# A nanobody against a bacterial YdhG-like domain

The target is a bacterial YdhG-like domain-containing protein.

Target sequence: MNQDLQEYINTYGADIQNLFTELRKLIFQSVSTEIDKELWAKLPSFYVGKNFIRIIPFKDHINIEASAIMEHKKELDNFKLTPRGMLQLYAHQAIPYNVLQTILKKTLAG

Starting nanobody, numbered sequentially along the chain: QVQLQESGGGLVQAGGSLTLSCAVSGLDVDEGPTGWFRQAPGKEREFVAAIDAILDETYYTDSVKGRFTISRDNAKNTVFLQMNSLKPEDTAVYYCAAGEDYASDFSDIETFFDYWGQGTQVTVSS

Here is the predicted structure of the unmutated complex.
């Protein structure tokens, strides 16, 4: 893990650090190719070529930016989407592993 | 429910200073972009300044650089616009705005603001 990324995530509470760790694991599990970089503009951002997943942590939730989210809007009706289509996951919510893995695979494959 | 309330507008002489305030409720100013736009009579609303708390960046339109300063107070959930060296062409209704997503494309920055205040009048006399 990139050291600057580790220091950034360490500034958040334990629940957000745990959620981030689970999301990072899922992102790496969603590709067979190497993740090229893990950071953009101090935000956790996982690239395969020019395709990316961006993780934006807050005090009590994480927003996920991924281009395939809007294609799966119906499968995410129990979750909040931001005006630009980012998926909001609160620390108390169960991660929607199946639909999220599909989104991550589609997004990183381009 | 997100609400934005501007204050601090008024009449000021050219060369003078004014501070605008925007009290925000229902959204944390440290969790997204907040900014100021203005609309002069008969003109389209234009971008003035923004602070993006997610990216920790500030932006200004060229005509106000060096004269205006945007800032925020997270404890009061308030955004400020310090306006110095005011000119008659700064006369406008000033709107506070806020969004939920970081502003990734400065060429269309208005699209990143989802919530708007009612506006406060600034009149700069010559």
């Amino acid at each position: 893990m990139n050291q600057d990324l580790q220091e950034y995530i360490n500034t958040y509470g334990a629940d957000i650090q745990n959620l981030f760790t689970e999301l990072r694991k899922l992102i790496f599990q969603s590709v067979s190719t190497e993740i090229d970089k893990e950071l953009w503009a101090k935000l956790p951002s996982f690239y395969v070529g020019k395709n990316f997943i961006r993780i934006i942590p807050f005090k009590d939730h994480i927003n996920i930016e991924a281009s395939a989210i809007m294609e799966h809007k119906k499968e995410l009706d129990n979750f909040k989407l931001t005006p630009r289509g980012m998926l909001q996951l609160y620390a108390h919510q169960a991660i929607p592993y199946n639909v999220l893995q599909t989104i991550l695979k589609k997004t990183l494959a381009g | 429910q997100v609400q934005l309330q501007e204050s601090g507008g008024g009449l000021v002489q050219a060369g003078g200073s004014l501070t605008l305030s925007c009290a925000v409720s229902g959204l944390d100013v440290d969790e997204g972009p907040t900014g100021w736009f203005r609309q002069a009579p008969g003109k389209e609303r234009e971008f003035v300044a923004a602070i993006d708390a997610i990216l920790d960046e500030t932006y200004y339109t060229d005509s106000v650089k060096g004269r205006f300063t945007i800032s925020r107070d997270n404890a009061k959930n308030t955004v400020f616009l310090q306006m110095n060296s005011l000119k008659p062409e700064d006369t406008a209704v000033y709107y506070c705005a806020a969004g939920e997503d970081y502003a990734s494309d400065f060429s269309d920055i208005e699209t990143f603001f989802d919530y708007w205040g009612q506006g406060t009048q600034v009149t700069v006399s010559s």

All structures and binding effects described here are computed predictions, and none has been measured.

## CDR3 and the target's loops and strands

The first variant changes the binder's glutamate 100 to aspartate. Glu100, in CDR3, rests against the target's Pro83. The prediction makes this variant one to drop: it binds far worse than its parent, the starting design. No reliable bound arrangement emerges, so there are no new contacts to inspect. Aspartate keeps the charge but holds it one carbon closer to the backbone, which may suit this spot poorly.

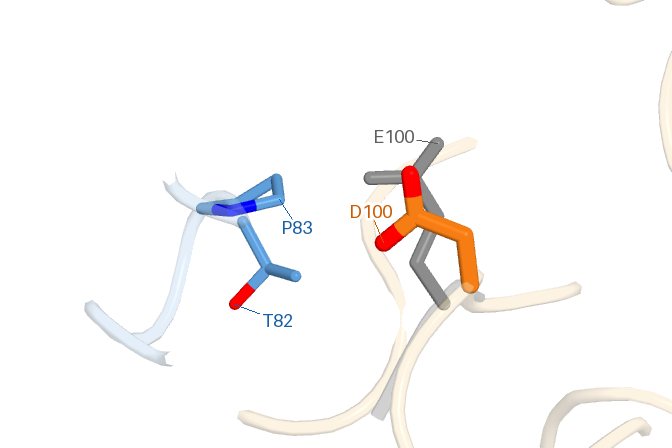
Glutamate 100 to aspartate near the target's Thr82 and Pro83, with the old side chain gray, the new one orange and target residues blue. These views use one predicted model apiece and draw its polar contacts as dashes; the text goes by what most predictions agree on, which may be fewer bonds.

Next, tyrosine 102 is changed to methionine. The binder's Tyr102 lies against the target's Trp40, Arg54, Ile56, Glu65 and Met86, and hydrogen-bonds to Arg54 and Glu65. With this replacement, predicted affinity falls steeply. Met102 touches Trp40, Leu43, Arg54 and Ile56 but makes neither hydrogen bond. The binder's Asp56 also loses its salt bridge to the target's Lys42, and its Asp101 loses touch with Met86. A flexible, nonpolar chain probably cannot replace a ring tipped with a hydroxyl.

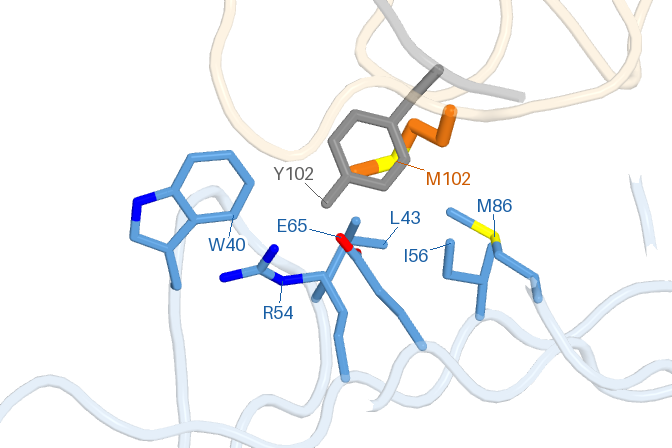
Tyrosine 102 to methionine among the target's Trp40, Leu43, Arg54, Ile56, Glu65 and Met86.

The binder's phenylalanine 112, which leans on the target's Arg84, is changed to tyrosine. The expectation is that this strengthens binding, and the variant becomes the parent. Tyr112 keeps the same contact, while the binder's Glu31 now sits near the target's Asp60, a pairing of like charges that is unlikely to help. Tyrosine may offer arginine a more favorable aromatic partner, but no new hydrogen bond appears to explain the gain.

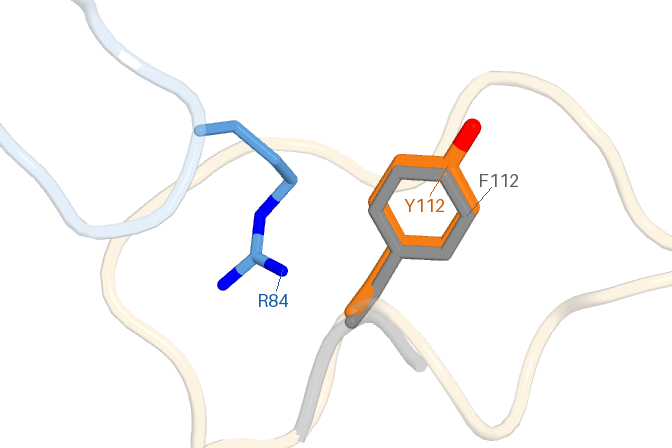
Phenylalanine 112 to tyrosine beside the target's Arg84.

## Along the CDR3 loop

Phenylalanine 106 to proline alters a binder residue that has no consistent contact with the target. This variant is predicted to bind far worse and is dropped. The complex can no longer be modelled with confidence. Proline restricts the backbone and removes both an amide hydrogen and the aromatic ring, so it may disturb the loop shape that positions the contacting residues.

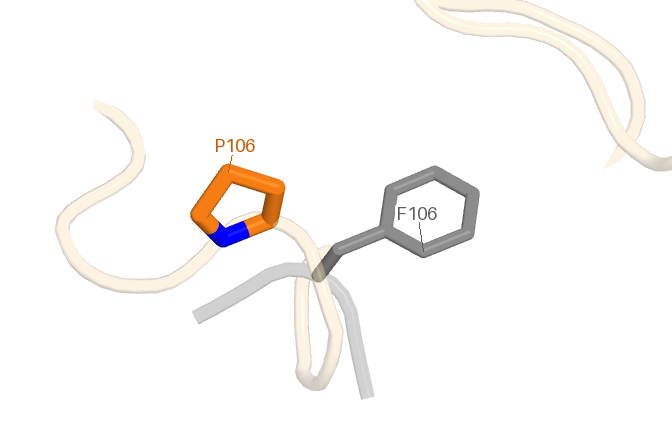
Phenylalanine 106 to proline, with the variant laid onto the parent's pose and no target residue close enough to draw.

The binder's phenylalanine 113, also without a regular partner on the target, is changed to methionine. Here the computed affinity slips. Met113 only grazes the target's Arg84, and the binder's Glu31 is no longer close to the target's Asp60. Neither observation explains the loss. The ring may help support CDR3 from within the nanobody.

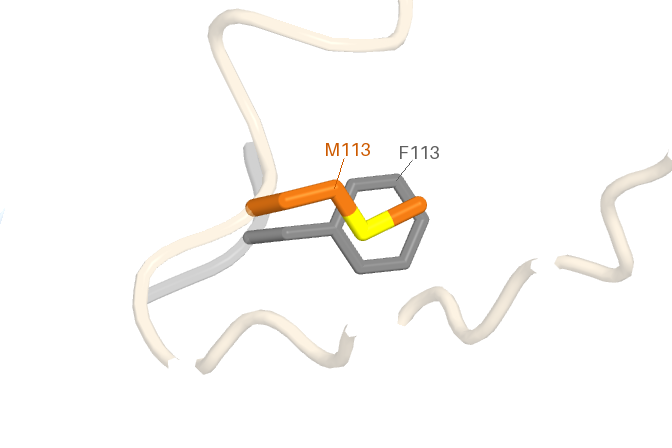
Phenylalanine 113 to methionine, with no target residue close enough to draw.

Another variant changes tyrosine 102 to leucine. In the current parent, the tyrosine has its original contacts and hydrogen bonds and also touches the target's Leu43. The replacement is expected to weaken binding, so the parent stays. Leu102 reaches only Ile56. The binder's Leu55 picks up the target's Trp40, while its Asp101 loses Met86. Leucine is probably too short to fill the site, and it has no polar group for Arg54 and Glu65.

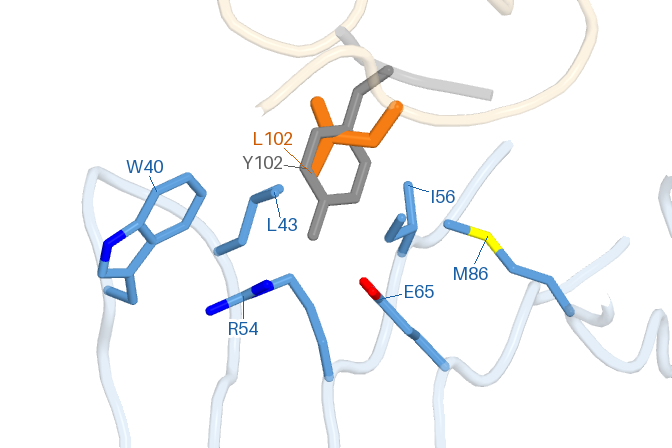
Tyrosine 102 to leucine among the target's Trp40, Leu43, Arg54, Ile56, Glu65 and Met86.

Next door, alanine 103 is changed to isoleucine. Ala103 makes no lasting contact with the target. The variant is a keeper, predicted to bind better, and it becomes the parent, now carrying Tyr112 and Ile103. Ile103 does not engage the target either, and the binder's Asp114 loses its salt bridge to the target's Arg84, so the contacts leave the gain unexplained. One possibility is that the larger, branched side chain steadies the loop beside Tyr102.

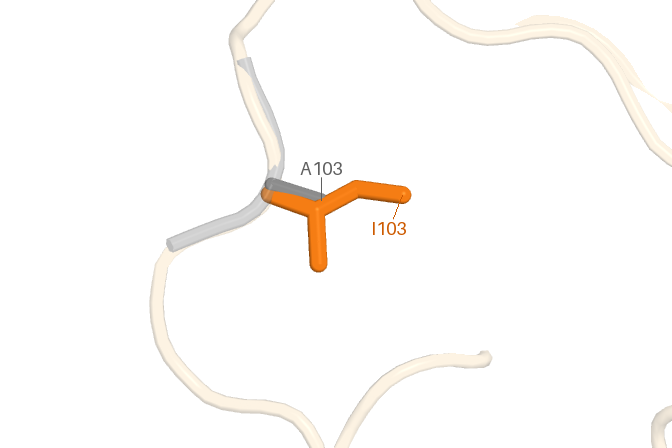
Alanine 103 to isoleucine, with no target residue near enough to show.

## CDR1 and the target's loop around Pro83

In CDR1, the binder's aspartate 30, which does not regularly meet the target, is changed to glutamate. Modelled affinity is about the same, and the replacement is not carried forward. Glu30 likewise stays clear of the target. Lengthening an acidic side chain plausibly matters little when it has no partner across the interface.

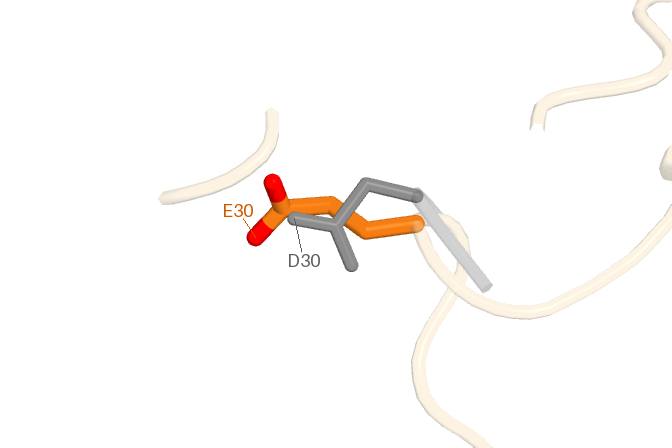
Aspartate 30 to glutamate, with no target residue within drawing range.

Back in CDR3, threonine 111 is changed to glycine. Thr111 hydrogen-bonds to the target's Arg84 through both its backbone and its side chain. The forecast is that binding is essentially unchanged, so the parent keeps threonine. Gly111 preserves the backbone bond. That bond needs no side chain, and the result suggests that the threonine hydroxyl adds little.

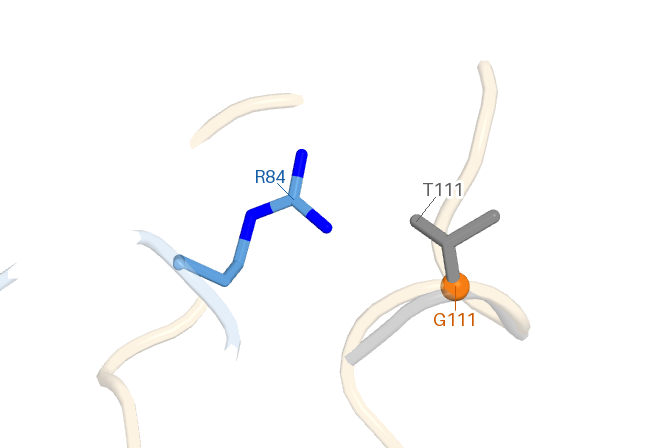
Threonine 111 to glycine beside the target's Arg84.

Glutamate 100 to isoleucine replaces a binder residue that, in this parent, touches the target's Pro83 and forms a salt bridge with its Lys80. The prediction shows no real gain or loss, and the parent stands. Ile100 gives up the salt bridge but lies against Thr82 and Pro83, while the binder's Glu31 gains a hydrogen bond to the backbone of the target's Lys59. Charge is evidently dispensable here. Glutamate and isoleucine may both supply nonpolar surface for Pro83 that aspartate lacks.

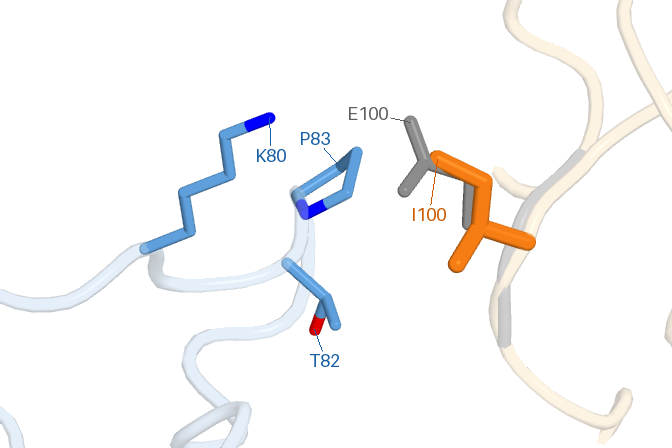
Glutamate 100 to isoleucine near the target's Lys80, Thr82 and Pro83.

## CDR3 beside the target's Met86

The binder's aspartate 101 is changed to serine. Asp101 hydrogen-bonds to the target's Thr82 and to the backbone of Arg84, and it touches Arg84 and Met86. With serine, predicted affinity declines. Ser101 keeps contact with Arg84 but loses the hydrogen bonds and Met86. A short, neutral hydroxyl probably cannot match the carboxylate's reach or its ability to accept bonds in several directions.

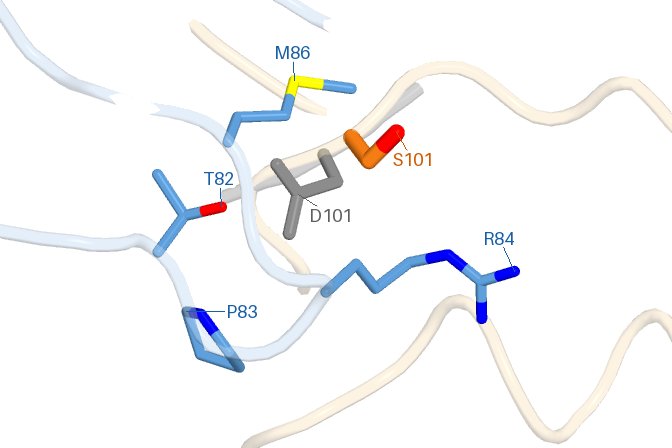
Aspartate 101 to serine near the target's Thr82, Pro83, Arg84 and Met86.

Tyrosine 102 to alanine removes the binder's ring from among the target's Trp40, Leu43, Ile56 and Met86, along with the hydroxyl that bonds to Arg54 and Glu65. This is expected to weaken binding greatly. Ala102 has no persistent contact, and a new one between the binder's Ser104 and Trp40 does not make up for it. Taken with methionine and leucine, this suggests that the site needs both bulk and a polar tip.

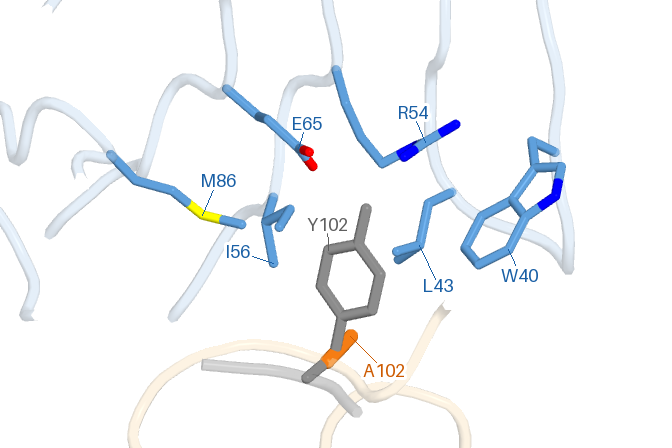
Tyrosine 102 to alanine among the target's Trp40, Leu43, Arg54, Ile56, Glu65 and Met86.

## CDR2 and the target's Leu43

In CDR2, the binder's leucine 55, which rests against the target's Leu43, is changed to histidine. This variant is dropped, as it is predicted to bind worse. His55 still touches Leu43 and also reaches Ala41. Both are nonpolar, so a polar ring is probably a poorer match than leucine, despite the extra contact.

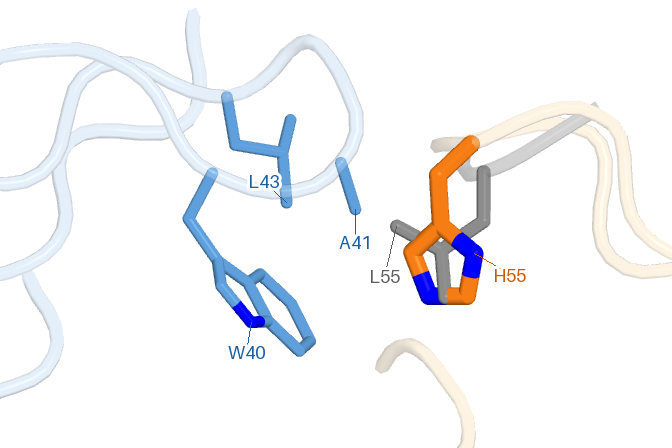
Leucine 55 to histidine near the target's Trp40, Ala41 and Leu43.

The same leucine 55, paired with the target's Leu43, is next changed to proline. Computed affinity falls, and leucine stays. Pro55 keeps the Leu43 contact, but the binder's Asp56 loses its salt bridge to the target's Lys42, and its Asp101 loses Met86. Proline is nonpolar, yet its compact ring may reshape CDR2 and shift how the nanobody sits.

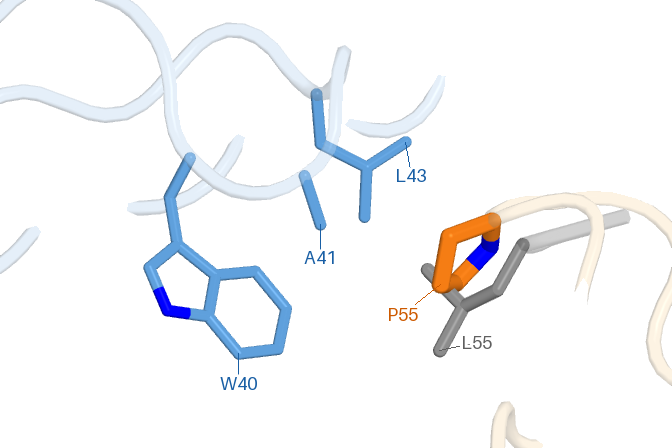
Leucine 55 to proline near the target's Trp40, Ala41 and Leu43.

## CDR3 beside the target's Arg84

The binder's tyrosine 112, lying against the target's Arg84, is changed to tryptophan. The expectation is that binding stays much as it is, so tyrosine is retained. Trp112 holds the same contact, and the binder's Asp101 and Asp114 both form salt bridges with Arg84. The larger ring seems to serve about as well as tyrosine's, and the added salt bridges bring no clear overall benefit.

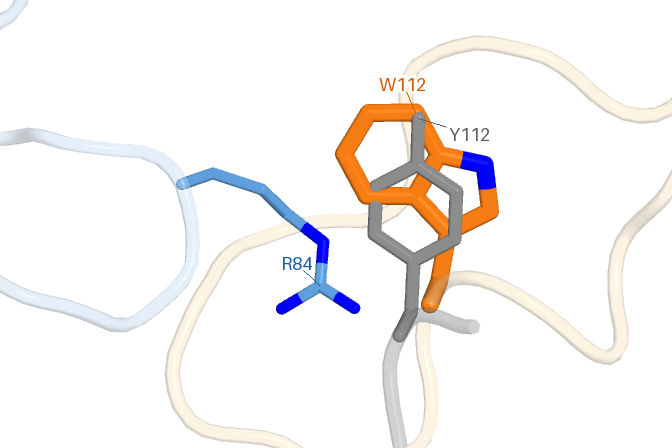
Tyrosine 112 to tryptophan beside the target's Arg84.

Tyrosine 112 to leucine puts an aliphatic side chain in place of the binder's ring against the target's Arg84. The variant is predicted to bind worse and is set aside. Leu112 hardly reaches the arginine. Aromatic faces can attract a positively charged guanidinium group, and tyrosine and tryptophan generally do so better than phenylalanine, while leucine has no such face. That would fit every residue tried here.

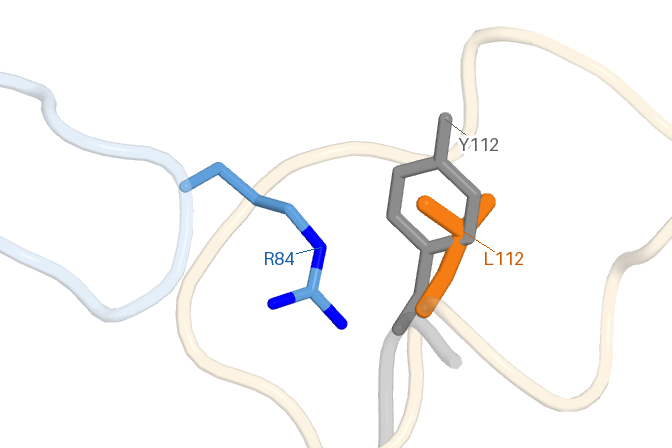
Tyrosine 112 to leucine beside the target's Arg84.

## The whole interface

The best design carries phenylalanine 112 to tyrosine and alanine 103 to isoleucine. It is predicted to bind far better than the starting nanobody, and its interface is modelled with confidence.

Final sequence: QVQLQESGGGLVQAGGSLTLSCAVSGLDVDEGPTGWFRQAPGKEREFVAAIDAILDETYYTDSVKGRFTISRDNAKNTVFLQMNSLKPEDTAVYYCAAGEDYISDFSDIETYFDYWGQGTQVTVSS

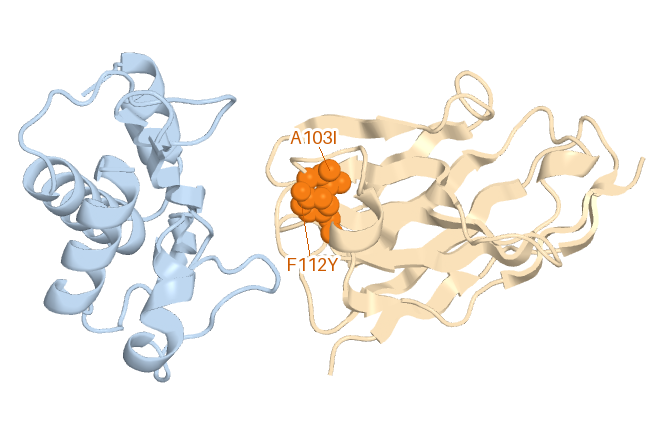
The final complex, with the target pale blue, the binder pale orange and the side chains that differ from the start as orange spheres.

The predictions favor a binder anchored by CDR3. Tyr102 lays its ring among the target's Trp40, Leu43, Ile56 and Met86 and offers its hydroxyl to Arg54 and Glu65. Asp101 supplies a carboxylate for the target's Thr82 and the Arg84 backbone. Binder position 112 favors tyrosine or tryptophan against Arg84, while position 111 seems to need only its backbone. Position 100 accepts glutamate or isoleucine against the target's Pro83.

In CDR2, the predictions favor leucine at 55 against the target's Leu43. The binder's Glu31 and Ile54 also meet the target's Phe58, its Asp56 pairs with Lys42 and its Asp114 touches Pro83, although these positions are untested. Away from direct contact, isoleucine is preferred to alanine at 103, and phenylalanine is best kept at 106 and 113.

The predicted choices to avoid in the binder are smaller nonpolar residues at 102, aspartate at 100, serine at 101, leucine at 112, methionine at 113, histidine at 55, and proline at either 55 or 106.